Designing an antibody Fv against a helix-turn-helix protein

The target is a helix-turn-helix type 11 domain-containing protein from Bacteroidota.

Target sequence (residues unprefixed): MDELKPLDIAHRFIRRLHCESTGTRGELARHLGITPAWVNTYKNKIEELYKVNIQYCRKRETYFVSEDDRKKLPPPYLE

Starting Fv (heavy chain H:, light chain L:, each numbered sequentially): VH: EVQLVESGGGLVQPGGSLRLSCATSGYTDDDPNIHWVRQAPGKGLEWVASIATDDGTTNYNQRFKGRFTISLDKSKRTAYLQMNSLRAEDTAVYYCASGYDIVLDYWGQGTLVTVSS VL: DIQMTQSPSSLSASVGDRVTITCRASQSLRLYGIYAVHWYQQKPGKAPKVLISYASRLQSGVPSRFSGSGSGTDFTLTISSLQPEDFATYYCQHAGYFTYTFGQGTKVEIK

Backbone model:
């Protein structure tokens, strides 16, 4: 039973969004321990759950959200 | 419109090699993931391998353990399946399929590989 | 690896019948509220076509008589009133983090 791994993955993605430091889709996939296709699945799930738009900046090689959308995401640290 | 066209199928003897091609077109915004899925005559679907078109990350069905290699030529927008040490049980229609996430949204028409003496 | 077992392997039905196909996973498939189980239709000589994604999401252009449901280990595809064009083979498919697994298929034939 591996339910904590999916939650951990989504939280780790969100934390990197807060820092605008995810890397490319492939780099993020390797960091999260999933495939690049699953990165897109998690991206879509996070967008649906929090009503945000996750974009990709090719120059900075990172996913990001607008300042307004960042406020809709859970905080970057677990308490 | 998204299109996938397989080619390179044919008759090959056991122990032989064959390279399949999957030419892709019609993608506008995102880098898709390309998959090979096969179907033996009268049998079900079996996933073979995938490749991410942005950075070349690959994944394989372990059943084919080192015999099949998926690759990508980004400039031609073409994925390949190199099949070595072929056996009679590898006889199948080989489809390429694609999607932006884990769903296989688009499929080619398939190319037949026959492994026979 | 996850195995997907479809039931039945084949069935005969008449136009207008309600048809239910089941797919059972060898272990629970809940991944952060994501059921990565998809349903495909394949007609003879044709490539598969996705009907239902993520257990219950109806794909664009697919008739509303098709529906999907399920959670945990058990997933179903339902055709509420079978039409002549629905005679085909249906596959469930699980997308794991690294590997994809198809069920063995269910052939729906004219009675």
């Amino acid at each position: 039973m591996d339910e904590l791994k999916p939650l951990d993955i989504a939280h780790r993605f969100i934390r990197r969004l807060h820092c605008e430091s995810t890397g490319t889709r492939g780099e993020l996939a390797r960091h999260l321990g999933i495939t690049p296709a699953w990165v897109n699945t998690y991206k879509n799930k996070i967008e649906e759950l929090y009503k945000v738009n996750i974009q990709y900046c090719r120059k900075r090689e990172t996913y990001f959200v607008s300042e307004d959308d960042r406020k809709k995401l859970p905080p970057p640290y677990l308490e | 419109e998204v299109q996938l066209v397989e080619s390179g199928g044919g008759l090959v003897q056991p122990g032989g090699s064959l390279r399949l091609s999957c030419a892709t077109s019609g993608y506008t915004d995102d880098d898709p993931n390309i998959h090979w899925v096969r179907q033996a005559p009268g049998k079900g679907l079996e996933w073979v391998a995938s490749i991410a078109t942005d950075d070349g990350t690959t994944n394989y069905n372990q059943r084919f353990k080192g015999r099949f290699t998926i690759s990508l030529d980004k400039s031609k927008r073409t994925a390949y399946l190199q099949m070595n040490s072929l056996r009679a049980e590898d006889t199948a229609v080989y489809y390429c399929a694609s999607g932006y996430d884990i769903v296989l949204d688009y499929w080619g028409q398939g190319t037949l590989v026959t492994v026979s003496s | 690896d996850i195995q997907m077992t479809q039931s039945p392997s084949s069935l005969s039905a008449s136009v207008g019948d309600r048809v239910t196909i089941t797919c059972r996973a060898s272990q629970s498939l809940r991944l952060y509220g994501i059921y990565a189980v998809h349903w495909y239709q394949q007609k003879p000589g044709k490539a598969p076509k996705v009907l239902i994604s993520y257990a219950s999401r109806l794909q664009s252009g697919v008739p509303s008589r098709f529906s999907g449901s399920g959670s945990g280990t058990d997933f179903t595809l339902t055709i509420s009133s079978l039409q002549p064009e629905d005679f085909a083979t249906y596959y469930c498919q699980h997308a794991g983090y690294f590997t994809y697994t198809f069920g063995q298929g269910t052939k729906v034939e004219i009675k």

All structures and binding outcomes here are computed predictions, not measurements.

1. What is the predicted impact of H:N33Q + L:A95S on binding strength? It increases. Position H:33 in CDR-H1 still rests against A37, L:95 in CDR-L3 still only grazes W38, and H:D54 gains contact with P36. Glutamine's longer reach may help settle the heavy chain, but neither mutation is tested alone. Both are carried forward in the parent sequence, the best design so far.

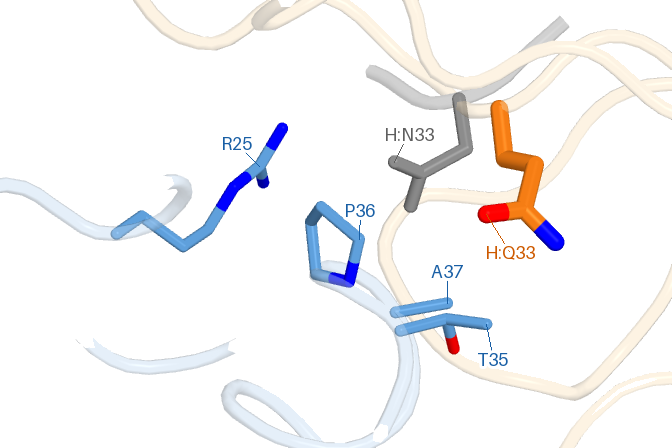
H:N33Q near R25, T35, P36 and A37, with the old side chain gray, the new one orange and target residues blue. Each close-up shows one of several predicted models, with close polar atoms joined by dashes; the description keeps to bonds found in a majority of the models.

2. Where does H:I102R + L:R57Y land relative to the parent sequence? Far below it, with no reliable pose predicted. In the parent, H:I102 of CDR-H3 lies against A37, W38 and T41, and L:R57 of CDR-L2 forms a salt bridge with E48. The candidate puts a charge at a largely nonpolar patch and removes a charge pair, and either could be costly.

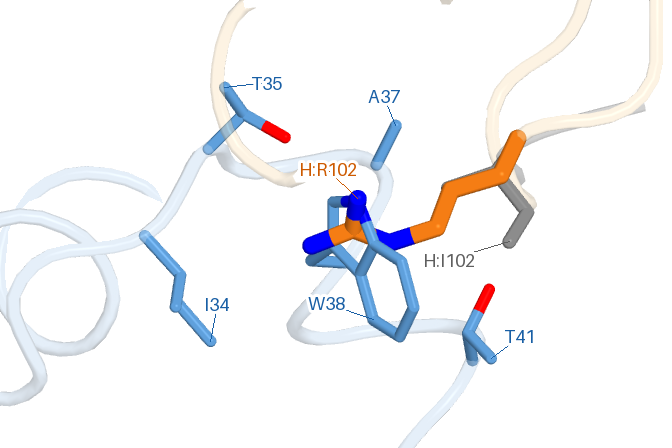
H:I102R laid onto the parent's pose, with I34, T35, A37, W38 and T41.

3. Does L:S95Y bring about stronger predicted binding than that of the parent sequence? No, binding weakens sharply, and no dependable pose emerges. The serine sits at the edge of W38. Alanine and serine both fit here, so a tyrosine ring probably crowds the site or distorts CDR-L3.

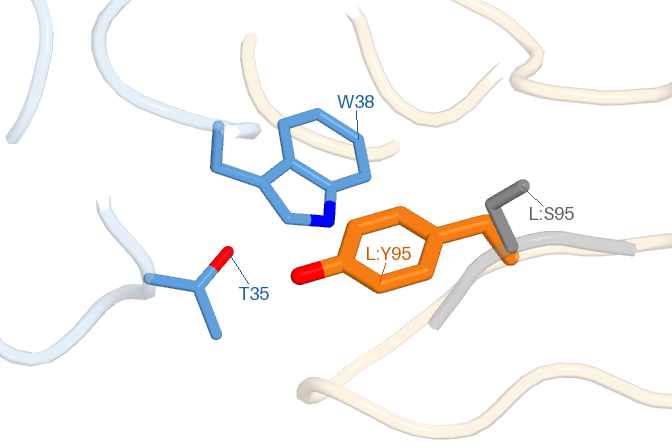
L:S95Y laid onto the parent's pose, with T35 and W38.

4. Does H:D54L + L:Q27N strengthen or weaken the modelled complex? It weakens it. Leucine at H:54 in CDR-H2 touches R25 and P36 but cannot form aspartate's salt bridge with R25. In CDR-L1, L:27 loses a faint contact with M1, while L:Y32 leaves K45 and L:F98 leaves I34. The missing charge pair is a plausible cause, though it is not isolated.

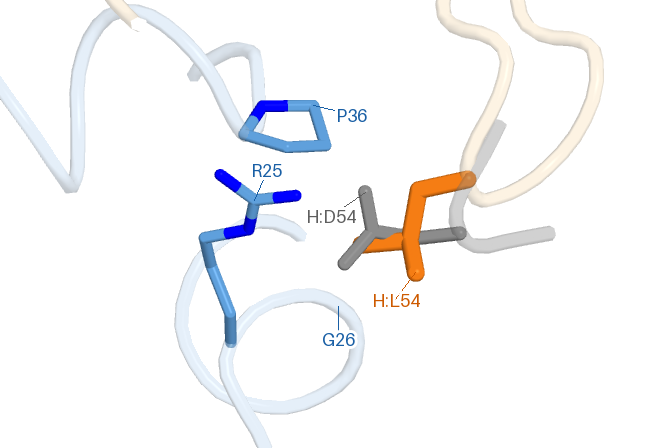
H:D54L with R25, G26 and P36.

5. Relative to the parent sequence, is H:I102E + L:F98L predicted to be a tighter or a looser binder? Much looser, and it cannot be placed with confidence. Leucine replaces the CDR-L3 ring that covers I34 and T35, and glutamate replaces the isoleucine beside W38. Both charges have now fared badly at H:102, suggesting a need for a nonpolar residue, although each came with another mutation.

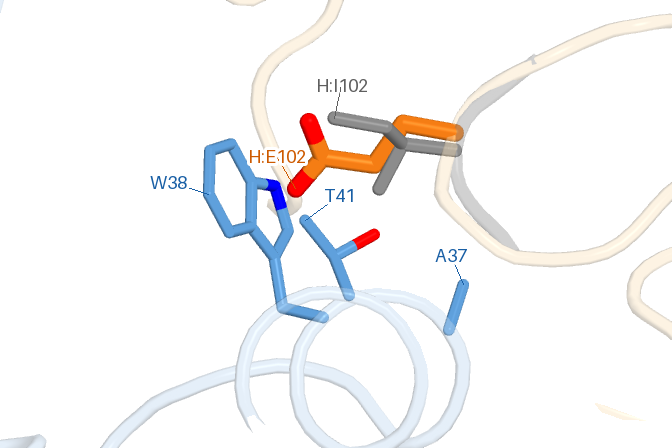
H:I102E laid onto the parent's pose, with A37, W38 and T41.

6. How does H:Y100E + L:Y54Q affect computed binding strength? It decreases. H:100 in CDR-H3 keeps its hydrogen bond to N40, which uses the backbone. Glutamine at L:54 in CDR-L2 only brushes T41, where tyrosine provides both packing and a hydrogen bond. That loss may outweigh the new hydrogen bonds from H:Q33 to T35 and the A37 backbone, though the added charge could also hurt.

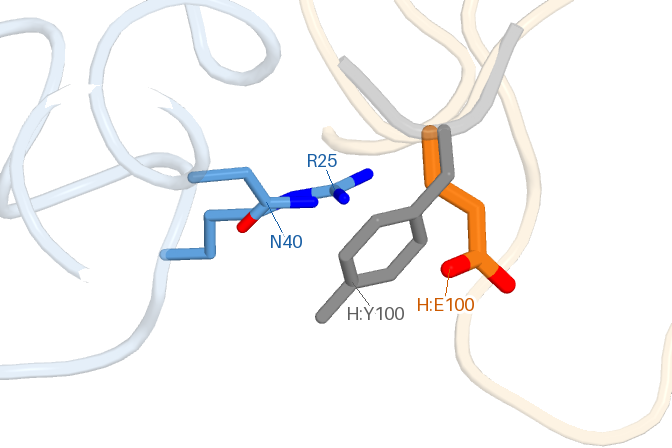
H:Y100E with R25 and N40.

7. Where is L:L31V + L:I34H predicted to fall relative to the parent sequence? Far below it. In CDR-L1, L:31 keeps W38 but trades P6 for Y42. Histidine at L:34 hydrogen-bonds to K45, giving up isoleucine's packing against W38, T41, Y42 and K45. H:I102 also loses T41. Although L:Y97 gains hydrogen bonds to T35, polar contacts seem a poor exchange for nonpolar cover on this helix.

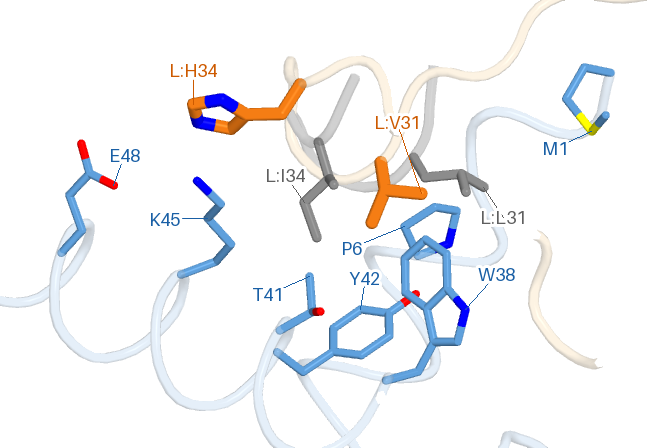
L:L31V + L:I34H with P6, W38, T41, Y42 and K45 among the target residues drawn.

8. Does H:I102R + L:R30K yield stronger predicted binding than the parent sequence? No, it is far weaker, with no trustworthy pose. L:R30 in CDR-L1 only skims E3 and P6, and lysine preserves its charge. With so mild a partner mutation, suspicion falls again on placing arginine where H:I102 meets A37, W38 and T41.

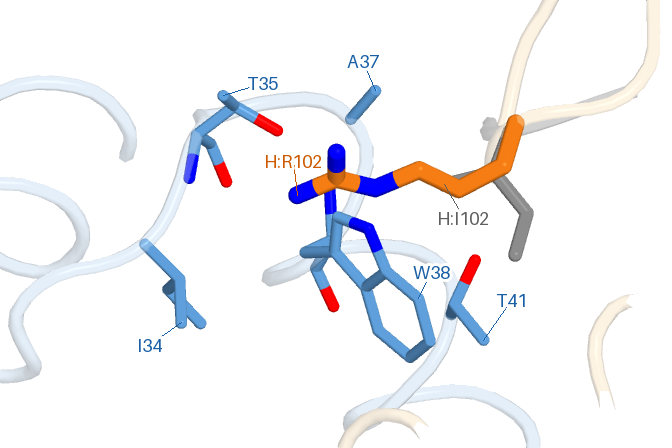
H:I102R from this candidate laid onto the parent's pose, with A37, W38 and T41 among the residues drawn.

9. Does L:A36S strengthen or weaken the modelled complex? It does neither to any clear degree. Serine at this CDR-L1 position sits against W38 as alanine does, presumably because it is nearly as small. Nearby, L:L31 loses P6 and W38 while L:Y32 picks up W38, so the loop seems able to redistribute its contacts. The parent sequence stays.

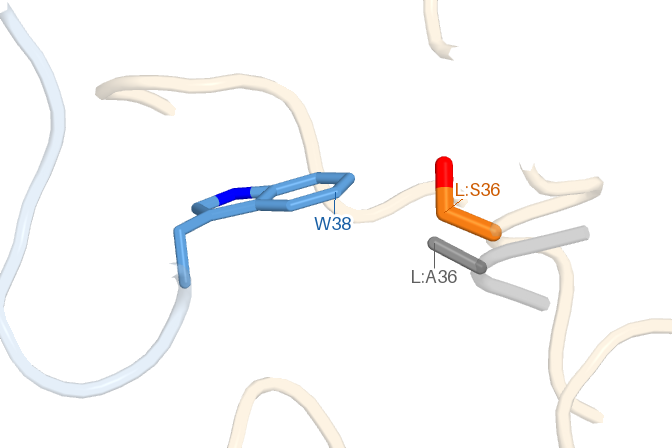
L:A36S with W38.

10. Is L:Y32D expected to bind more tightly or more loosely than the parent sequence? Neither; predicted affinity is about the same. This CDR-L1 tyrosine touches P6, L7, A10, Y42, K45 and L49 and hydrogen-bonds to Y50. Aspartate retains only P6, L7 and Y42. The extra contacts apparently add little net benefit. The mutation is not kept.

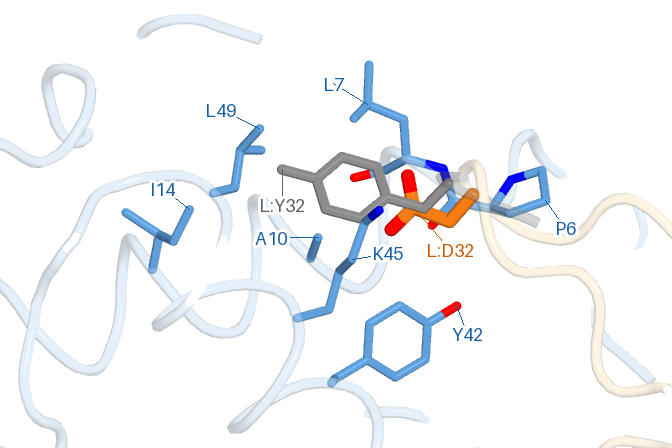
L:Y32D with P6, L7, A10, I14, Y42, K45 and L49.

11. What does H:D31Y + L:L29V do to predicted binding strength? It lowers it. H:31 in CDR-H1 keeps its backbone hydrogen bond to R25, and L:29 in CDR-L1 has no lasting target contact in either form. Removing a negative charge near R25 may matter. So may a rearranged CDR-L1, since L:L31 loses P6 and L:Y32 exchanges L7 and A10 for D8.

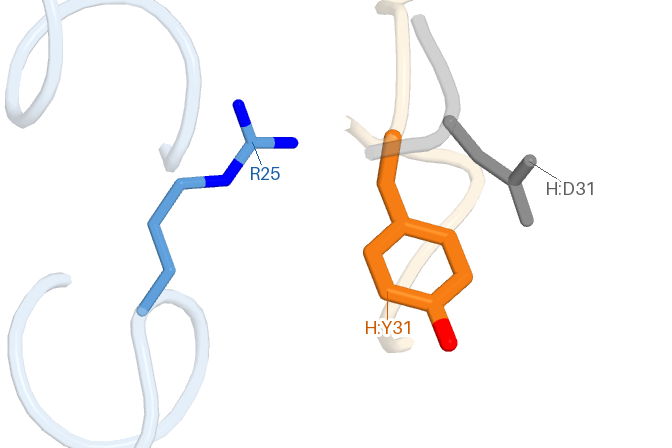
H:D31Y with R25.

12. Where does L:L31V + L:F98V land relative to the parent sequence? On par in the prediction, so the parent stays. Valine at L:31 preserves contact with P6 and W38, while valine at L:98 no longer reaches I34 and T35. Both positions appear to tolerate a smaller nonpolar residue. This points toward L:I34H in candidate 7 and H:I102E in candidate 5 as the likelier problems.

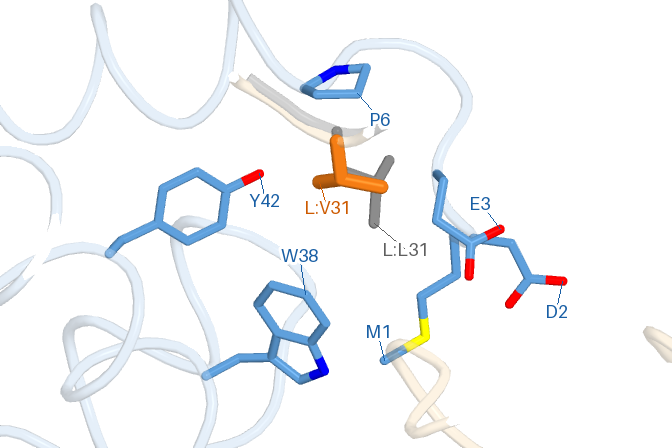
L:L31V with M1, D2, E3, P6, W38 and Y42.

13. Does H:D31N + L:G96S bring about stronger computed binding than that of the parent sequence? No, binding weakens greatly. The pose shifts, and both positions lose backbone hydrogen bonds, H:31 to R25 and L:96 to W38. H:I102 also leaves T41. Glycine may allow a CDR-L3 shape or close approach that serine cannot, but the lost charge at H:31 could contribute too.

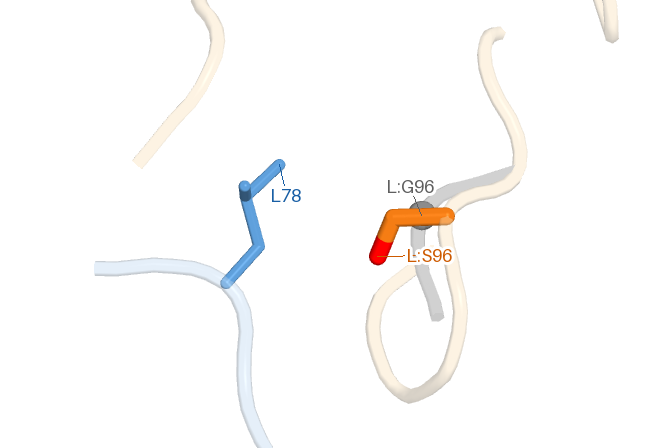
L:G96S with the old binder laid onto the new pose, and target residue L78.

14. Does H:D30S + L:Y32S strengthen or weaken the predicted complex? It weakens it severely, leaving no well-defined pose. In the parent, H:D30 of CDR-H1 just reaches R25, and L:Y32 spans a broad patch including P6 and Y42. Because aspartate is tolerated at L:32, losing the ring is an insufficient explanation. Reduced negative charge near R25 may play a part, but the contacts do not settle it.

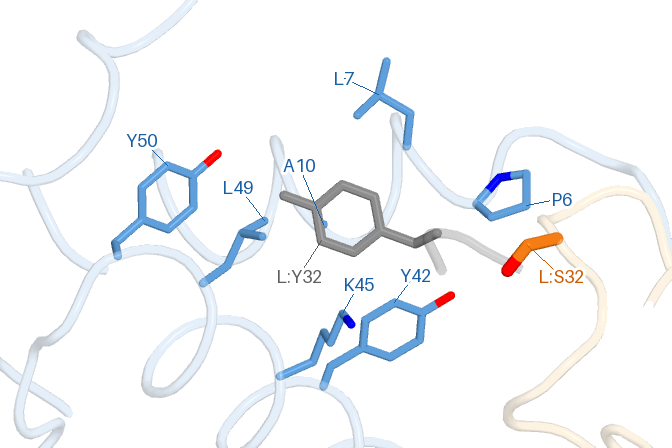
L:Y32S laid onto the parent's pose, with P6, L7, A10, Y42, K45, L49 and Y50.

15. Relative to the parent sequence, is H:P32Y a tighter or a looser binder in the model? Tighter. The CDR-H1 proline has no persistent target contact, and tyrosine only grazes R25. Its neighbours gain hydrogen bonds, however: the H:D31 backbone to N40 and H:Q33 to R25. H:T57 takes over P36 from H:D54, while L:Y32 withdraws from A10 and Y42. Replacing the rigid proline probably lets the loop present its polar groups better. This candidate becomes the parent sequence.

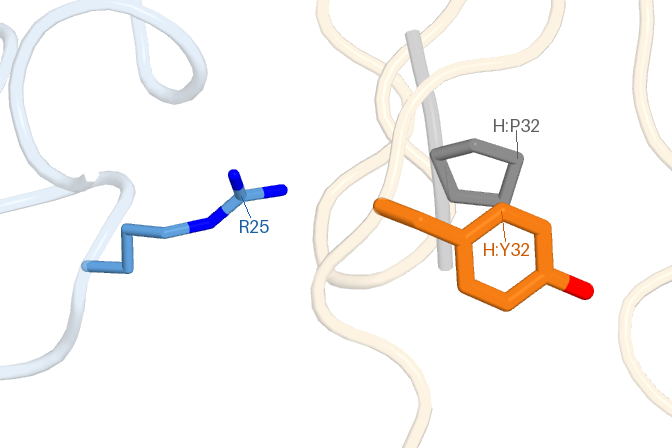
H:P32Y with R25.

16. What is the predicted impact of H:D31Y + H:Y32K on binding strength? It drops steeply, and no credible pose is found. In the parent, the H:D31 backbone bonds to R25 and N40, with H:Y32 beside R25. Removing an acid and adding a base could repel that arginine and unsettle the loop. H:D31Y also features in the weaker candidate 11, though it is never tested alone.

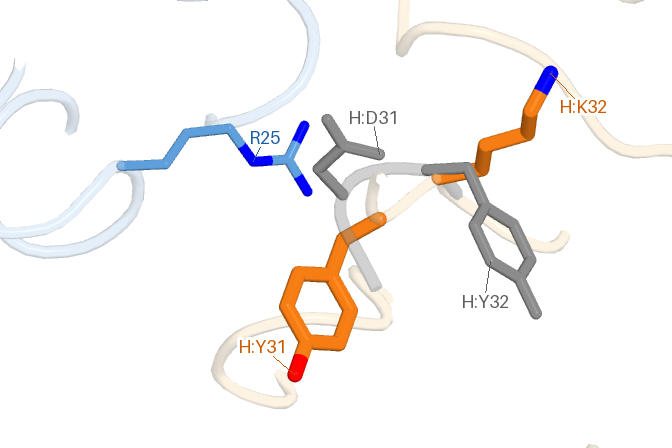
H:D31Y + H:Y32K laid onto the parent's pose, with R25.

17. Where does L:Y32F land relative to the parent sequence? Below it in predicted binding. The tyrosine now only brushes P6, whereas phenylalanine packs against P6, L7, A10, Y42, K45 and L49, and L:R30 gains a salt bridge with E3. Meanwhile, H:D31 loses N40, and H:Y100 loses its packing on N40 and its hydrogen bond to K43, though its backbone gains a bond to R25. The light chain's closer fit may come at the expense of more useful heavy-chain contacts.

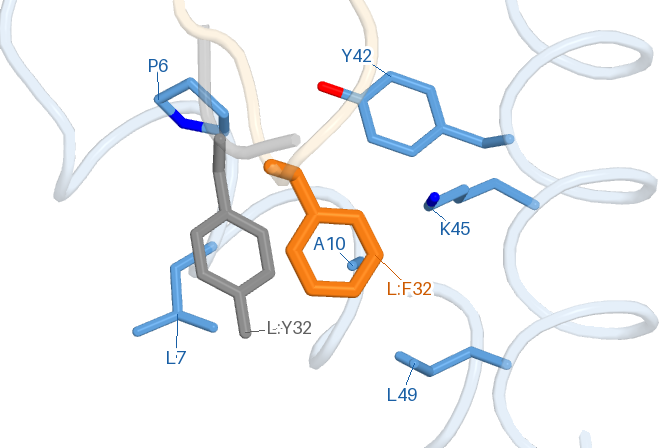
L:Y32F with P6, L7, A10, Y42, K45 and L49.

The best design overall is candidate 15, which carries H:P32Y + H:N33Q + L:A95S. It has a confidently modelled interface and is predicted to bind far better than the starting Fv.

Its sequence: VH: EVQLVESGGGLVQPGGSLRLSCATSGYTDDDYQIHWVRQAPGKGLEWVASIATDDGTTNYNQRFKGRFTISLDKSKRTAYLQMNSLRAEDTAVYYCASGYDIVLDYWGQGTLVTVSS VL: DIQMTQSPSSLSASVGDRVTITCRASQSLRLYGIYAVHWYQQKPGKAPKVLISYASRLQSGVPSRFSGSGSGTDFTLTISSLQPEDFATYYCQHSGYFTYTFGQGTKVEIK

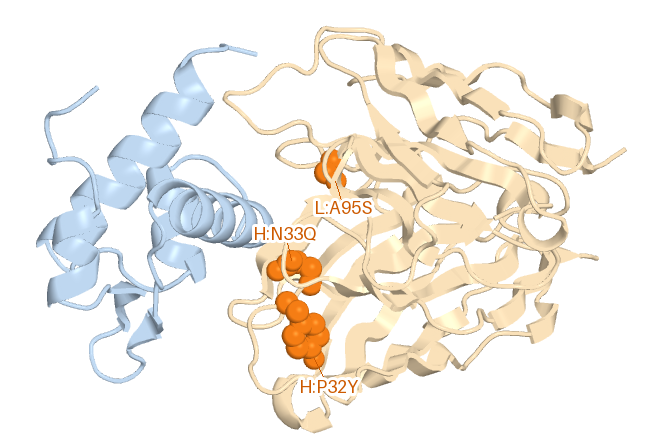
The final complex, with the target pale blue, the binder pale orange and side chains that differ from the start as orange spheres.

For this target, the predictions favor nonpolar cover on the helix bearing A37, W38, T41 and Y42, supplied by H:I102 and L:I34. Around it, they favor tyrosines that both pack and hydrogen-bond: L:Y54 at T41, L:Y97 at Y42, and H:Y100 at N40 and K43. Beside W38, they favor small residues at L:95 and L:36, and probably glycine at L:96.

At the basic patch, the predictions favor acidic and hydrogen-bonding partners. In the best design, H:D54 pairs with R25, H:D55 pairs with R30, and H:D31 and H:Q33 hydrogen-bond to R25, apparently helped by tyrosine in place of proline at H:32.

They disfavor bulk at L:95 and, on evidence from paired mutations, charge at H:102, histidine at L:34 and loss of the acids near R25. L:31 and L:98 appear more forgiving, and broader packing by L:32 brings no predicted advantage in itself.